The target is a DUF2384 domain-containing protein from Xanthomonadaceae.

Target sequence: MSDRDDWDRFVAAIATEWVDNPTTRKILQLTSDKDLAMAIWACLRSQSLEWMQRAVPVLDGARPIDMLSSESAKDKLRWVLISNPWW

Starting minibinder sequence: KREKIEVLKSILEEVENPRLRRAFRRAIRAIEKEDSEEYIAIFIRQLKFFYLYVSENEPPEEVERIRRKFDALLQ

Folding the sequences together gives this model.
Amino acid sequence: MSDRDDWDRFVAAIATEWVDNPTTRKILQLTSDKDLAMAIWACLRSQSLEWMQRAVPVLDGARPIDMLSSESAKDKLRWVLISNPWW
Amino acid sequence: KREKIEVLKSILEEVENPRLRRAFRRAIRAIEKEDSEEYIAIFIRQLKFFYLYVSENEPPEEVERIRRKFDALLQ
């Protein structure tokens, strides 16, 4: 992940995966950020809410839900979602 | 799991973009170490979306062919 243009293009590529259901409404409520909510749903689907609350090793053990308080923290989360830094 | 890795490696052989090649190698390594089918699916899905994002300017028929390979892995 190099910059915000990469994020915007990623979100455009996955936007059609978004659907309106109880899970996606909750993701949107928790994030207050539609683009981020769409990326989480597209990647994690039914695991989205559980993943947001688990300690994630690539985030140095932080929980995604705790990384929503600043753009700096959210950028790390965006990087995880786009770069595939899976273990 | 072994079959999924072989399909991903075959796609990697067709990919020229360095960022995409690195993402494929990292995903394959992660899948090799992962026992959870749910997380394997997550890794494949993330790789699929990264491929689609990087490849948006490629011929649509080639992109769709590769997309179908990803979708088959996720069934």

All structures and binding outcomes here are computed predictions, with no affinity measurements behind them.

The first candidate made four edits to the binder: R19Y in helix 2, L47H and Y53N in helix 3, and E56D in the loop that follows. The modelled interaction got weaker than that of the baseline, the best design so far, which at this point was the starting sequence. Neither could be placed reliably on the target, so no contact accounted for the difference.

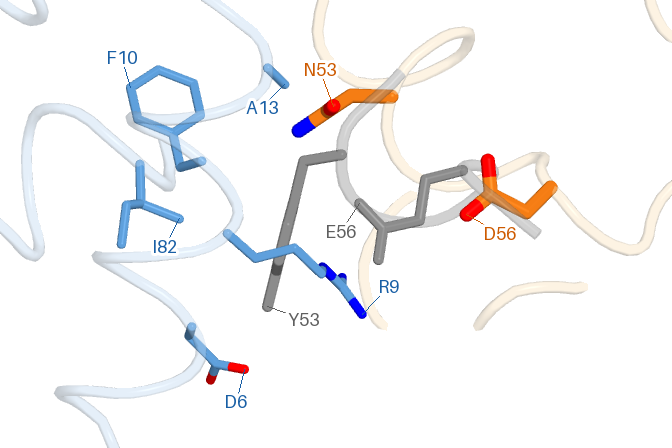
Y53N and E56D near target R9, F10 and I82, with old side chains in gray, new ones in orange and target residues in blue. These views use one predicted model apiece and draw its polar contacts as dashes; the discussion ignores those that don't recur across predictions.

A23I in helix 2, E34F in a loop and L52F in helix 3 were together predicted to diminish binding. All three added hydrophobic bulk, but the binder still had no dependable position on the target, and the cause was unclear.

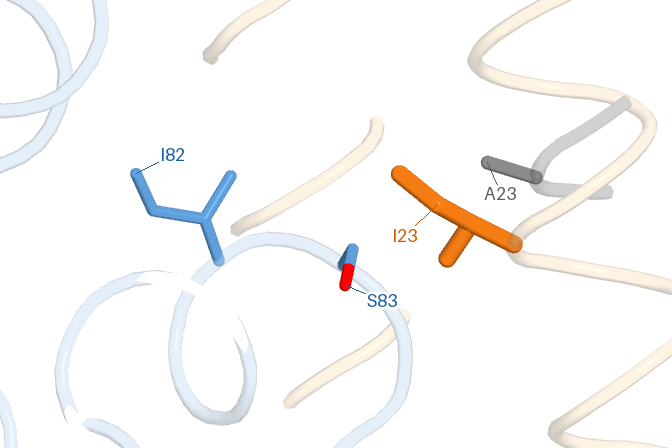
A23I near target I82 and S83.

Three edits in helix 3, Y39F, I42S and F49R, also gave a weaker modelled interaction. They removed a hydroxyl and replaced two hydrophobic side chains with a polar and a charged one. With the binding mode unresolved, none could be tied to a contact.

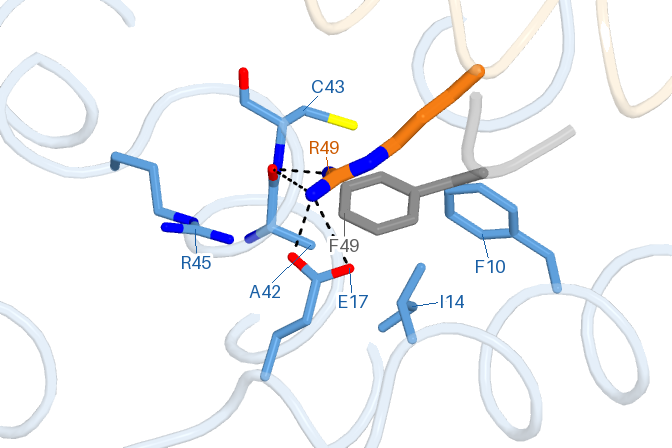
F49R near target F10, I14, E17 and R45.

The next candidate combined E38L, I42P and L52A in helix 3 with E56Q in the adjoining loop, and predicted binding declined. No clear complex emerged. Proline lacks the backbone hydrogen that a helix uses for hydrogen bonding, so I42P may have disturbed the binder's own fold.

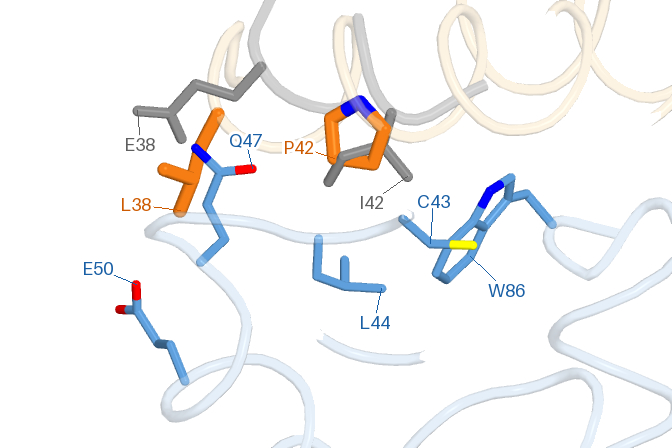
I42P and E38L near target L44, Q47 and E50.

With A27S in helix 2 and F43Q and L52F in helix 3, the modelled interaction again got weaker. Two sites became more polar and one bulkier, but the placement remained too uncertain to show which mattered.

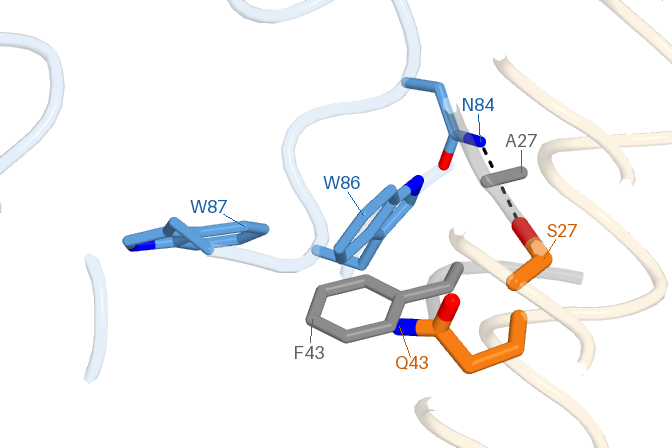
F43Q and A27S near target N84, W86 and W87.

K9R in helix 1, R26K in helix 2 and F49A in helix 3 were predicted to diminish binding. The first two kept their positive charge, while the third cut an aromatic side chain down to a methyl group. There were still no trustworthy contacts to interpret, and the starting design remained the baseline.

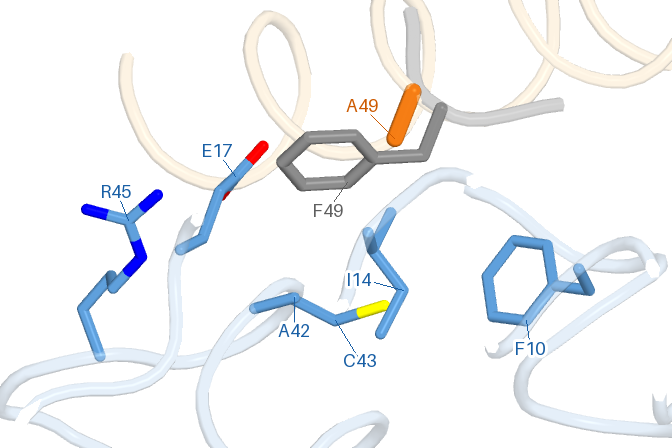
F49A near target F10, I14 and C43.

Pairing F49A with R45N, one turn away on helix 3, was predicted to boost binding. The binder now settled into a defined position, with its A49 against target F10 and its N45 against the target's own R45, a loop residue. The old binder arginine would plausibly have repelled that target arginine, and the small alanine may have let the helix approach F10 more closely. F49A had not sufficed alongside the previous candidate's edits, and neither edit was tried alone, so the credit belonged to the pair. Both were carried forward in the new baseline.

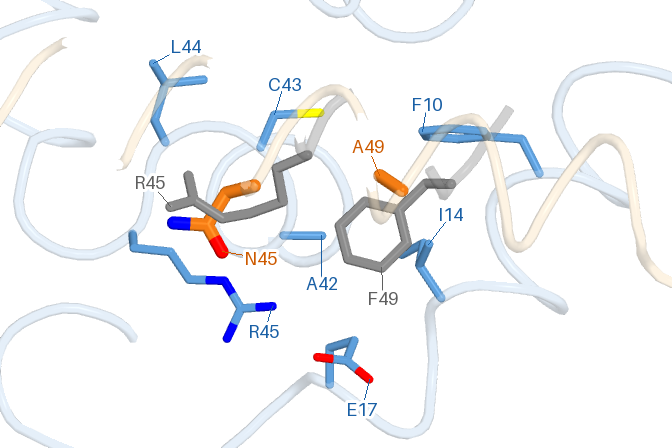
F49A and R45N near target F10, C43 and R45.

A27L, Q46L and R67H made the modelled interaction much weaker, and the defined binding mode disappeared. In the baseline, binder Q46 had rested against target C43 and W87, and R67 in helix 4 had formed a salt bridge with E17 on a target helix. Leucine changed the shape and polarity of the first, while histidine, shorter and mostly neutral, was a poor substitute for the second. Either could have been responsible, as could added bulk at binder position 27, which had made no lasting contact.

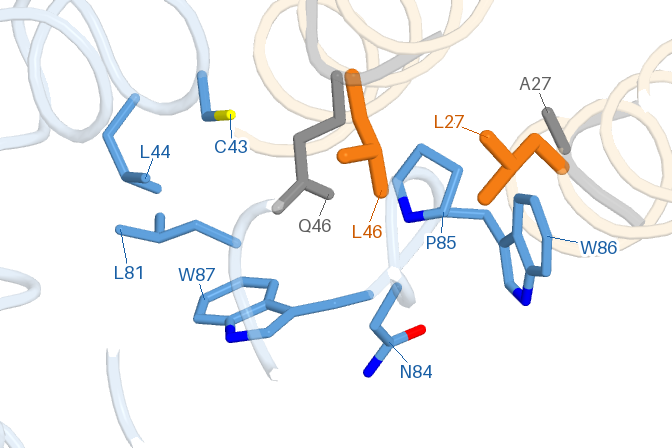
Q46L and A27L, laid onto the baseline's pose, near target C43, P85, W86 and W87.

Predicted binding fell with R26K, F43K and N45H. Binder F43 had packed against W86 and W87 at the target's C-terminus, whereas lysine only grazed W86. Binder H45 still met target R45, and position 26 stayed out of regular contact. Elsewhere, binder Y39 lost both its hydrogen bond and its packing with target R54, and I42 lost target L44. The pattern suggested a loosening along helix 3 that reached beyond the edited sites.

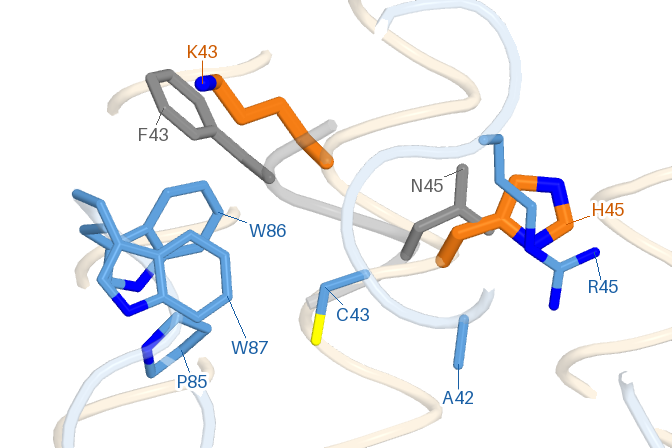
N45H and F43K near target R45, W86 and W87.

A candidate carrying I42W, A49K and R67H was predicted to diminish binding sharply and could no longer be placed with confidence. Binder I42 had fitted against target L44 and Q47, and A49 against F10. Much larger side chains probably crowded these sites, while R67H again removed the arginine that paired with target E17.

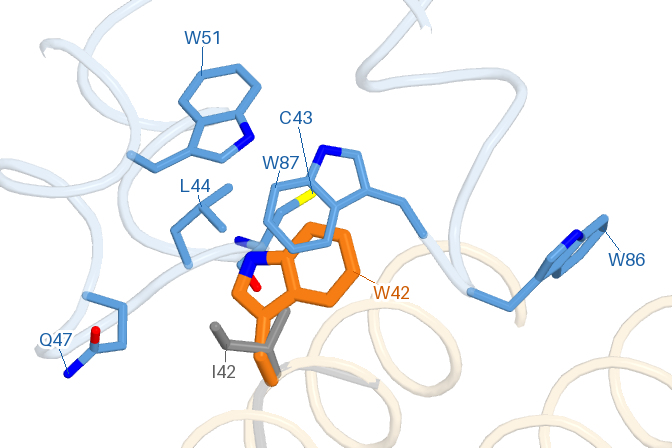
I42W, laid onto the baseline's pose, near target L44, Q47 and W51.

R26N with N45H weakened the modelled interaction. Binder position 26 had no persistent target contact before or after, and histidine lay against target R45 just as asparagine had, so the contacts did not explain the decline. N45H had now appeared in two unsuccessful candidates, which hinted that the smaller amide suited this spot better, though the edit was never isolated.

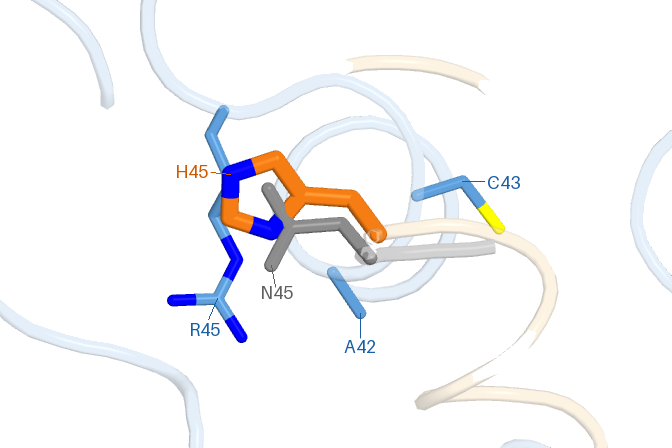
N45H near target A42, C43 and R45.

For E38N, F43Q and F50H, all in helix 3, the prediction was diminished binding. Binder N38 kept the contact with target Q47, and H50 turned a glancing contact with I82 into packing and a hydrogen bond to its backbone. However, Q43 no longer engaged the two target tryptophans, and binder Y39 stopped packing against target R54. The new hydrogen bond apparently did not make up for what was lost.

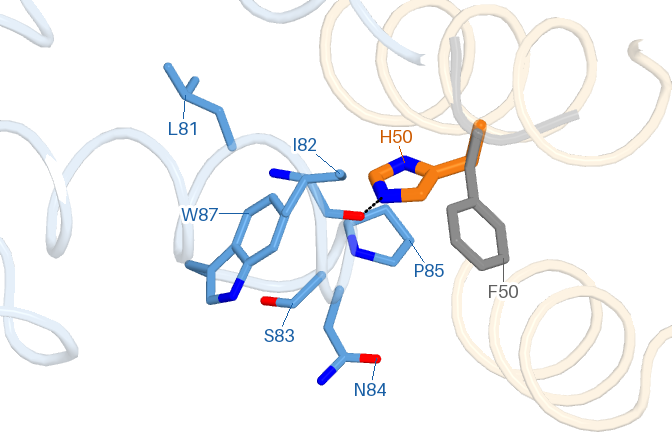
F50H near target I82, N84 and P85.

The modelled interaction became far weaker with R26K, N45L, L52I and R67E, leaving no reliable complex. Binder N45 had touched target R45, L52 had touched I14, and R67 had paired with E17, while R26 had no regular partner. Reversing the charge at position 67 could have turned attraction into repulsion. The loss of a polar group at 45 and the altered branching at 52 were also possible causes.

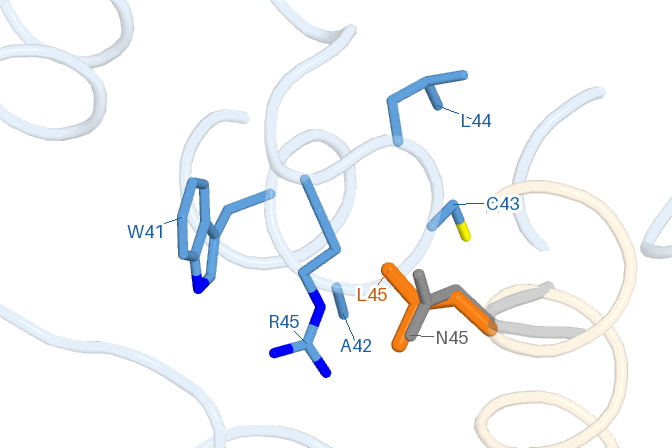
N45L, laid onto the baseline's pose, near target A42, L44 and R45.

R21K, A49F and R67K were likewise predicted to diminish binding greatly, and the binder's placement became uncertain. Binder R21 had no lasting target contact, and lysine at 67 preserved the charge, although not necessarily the geometry, of the salt bridge to target E17. A49F restored the starting phenylalanine where alanine had fitted against target F10, making crowding a plausible explanation.

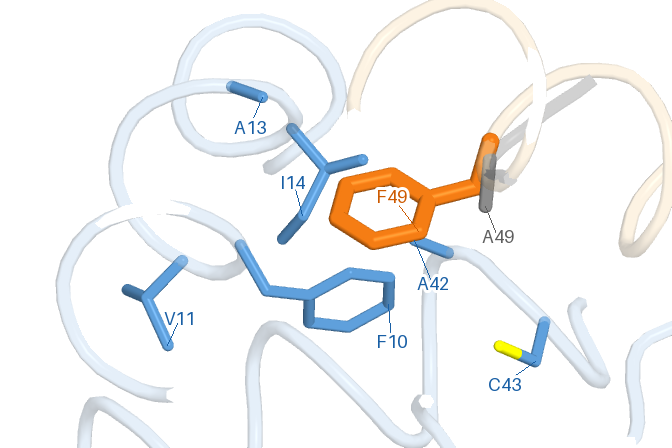
A49F, laid onto the baseline's pose, near target F10, A13 and I14.

Combining E38N, Q46M and A49Y gave a much weaker modelled interaction, again without a settled binding mode. The original binder residues had contacted target Q47, the C43 and W87 pair, and F10, respectively. Lysine, phenylalanine and tyrosine at position 49 had now each accompanied a large decline, this time with R67 intact. That supported the inference that there was little room beside target F10, although Q46M may also have contributed.

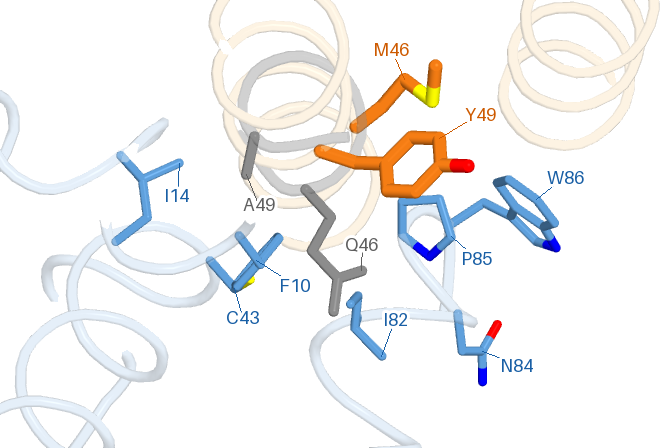
Q46M and A49Y, laid onto the baseline's pose, near target F10, C43 and P85.

With K9R, E38A, I42V and F43H, the modelled interaction got stronger. Binder A38 still packed against target Q47, and V42 against L44 and Q47, so smaller side chains preserved those contacts. Binder H43 only brushed target W87, which suggested that the phenylalanine's packing on both tryptophans was dispensable. Binder F50 gained contact with target N84, while the arginine at binder position 9 made no regular contact. Trimming helix 3 may have let it seat better, and removing E38 may have eased repulsion from the nearby target E50. No single edit could be credited, and all four entered the baseline.

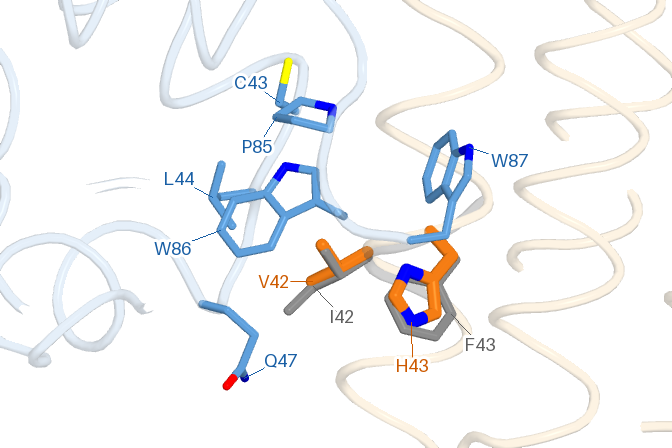
I42V and F43H near target L44, Q47, W86 and W87.

A38S, K48Y and Y53I were predicted to diminish binding severely, and the complex lost its definition. In the baseline, binder A38 had touched target Q47, and K48 had formed a salt bridge with E17 despite lying near the like-charged target R45. Binder Y53 had spanned target R9, F10 and I82. Tyrosine at 48 could not supply the charge, and isoleucine at 53 probably could not cover the same surface as an aromatic ring, but their effects were not separated.

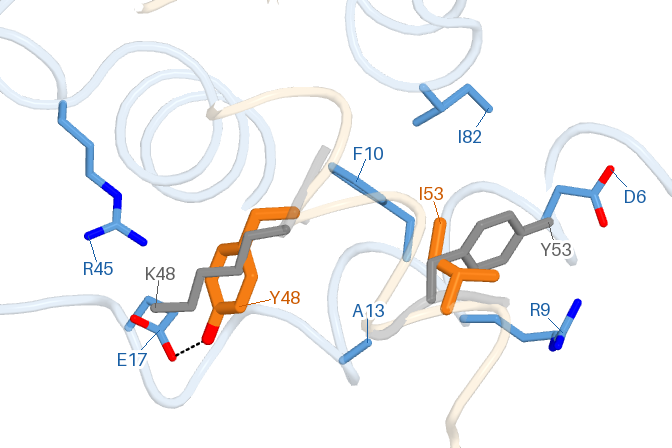
Y53I and K48Y near target R9, F10, E17, R45 and I82.

K1S, V15L and R26K made the modelled interaction far stronger. The first two lay in binder loops and had no sustained target contact before or after. In helix 2, R26 had come to rest on target W87 in the current baseline, and the lysine packed against W86 instead. Binder A30 also gained contact with W86, while Y39 gave up its hydrogen bond to target R54. A better fit of helix 2 against the tryptophan was a plausible reason, since an indole ring suits both a methyl group and the long stem of lysine. Yet R26K had appeared in three unsuccessful candidates, so any benefit may have depended on the surrounding sequence. All three edits were carried forward.

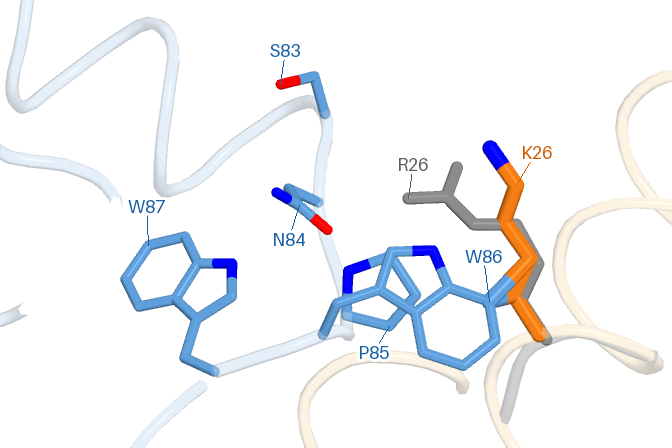
R26K near target P85, W86 and W87.

I11L, L20I and F50T were predicted to diminish binding. Binder positions 11 and 20, in helices 1 and 2, stayed clear of the target, though they could have affected internal packing. Binder T50 exchanged phenylalanine's light contact with target I82 for a hydrogen bond to N84, and binder E56 lost its packing against target R9. As with F50H, a new hydrogen bond at this position did not bring a better overall prediction, and the baseline was kept.

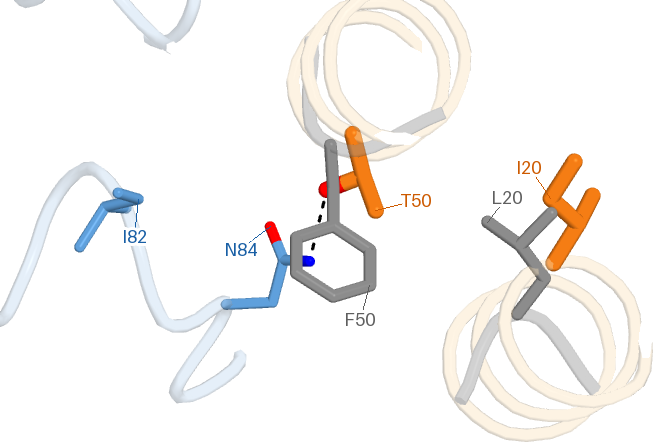
F50T and L20I with target I82 and N84.

The best design overall carried K1S, K9R, V15L, R26K, E38A, I42V, F43H, R45N and F49A. Its modelled interaction was far stronger than that of the starting design, and its interface was predicted with confidence.

Final minibinder sequence: SREKIEVLRSILEELENPRLRRAFRKAIRAIEKEDSEAYIAVHINQLKAFYLYVSENEPPEEVERIRRKFDALLQ

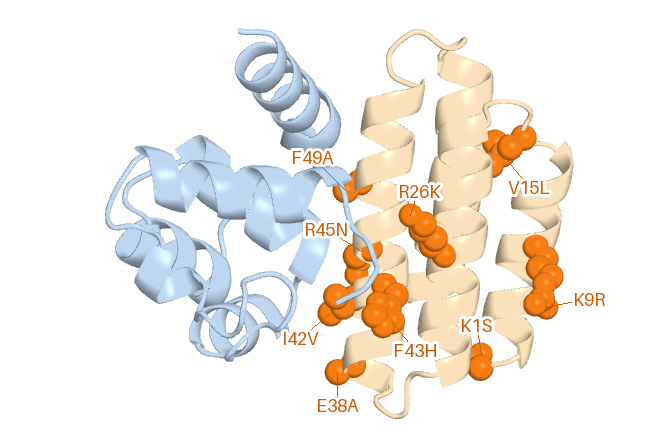
The final complex, with the target in pale blue, the binder in pale orange and side chains that differ from the start as orange spheres.

The predictions favored a binder that laid helix 3 across the target with compact side chains at the close approaches: A38 against target Q47, V42 against L44 and Q47, neutral N45 against R45, and A49 against F10. Longer binder side chains reached the surrounding surface. Y39 packed against target Q47 and R54 and hydrogen bonded to E50, Q46 met C43 and P85, hydrophobic L52 covered I14, and aromatic Y53 spanned R9, F10 and I82. Complementary charges paired binder K48 with target E17 and binder E56 with target R9, while K26, R29 and A30 of helix 2 gathered around target W86.

The predictions disfavored bulk at binder position 49, tryptophan or proline at 42, residues larger than asparagine at 45, and replacing F50 with a polar residue to gain a hydrogen bond. They also favored keeping Q46, K48, Y53 and R67, although the salt bridge from R67 to target E17 was absent from the final model. Because every candidate combined several edits, these preferences were better supported as a set than at any single position.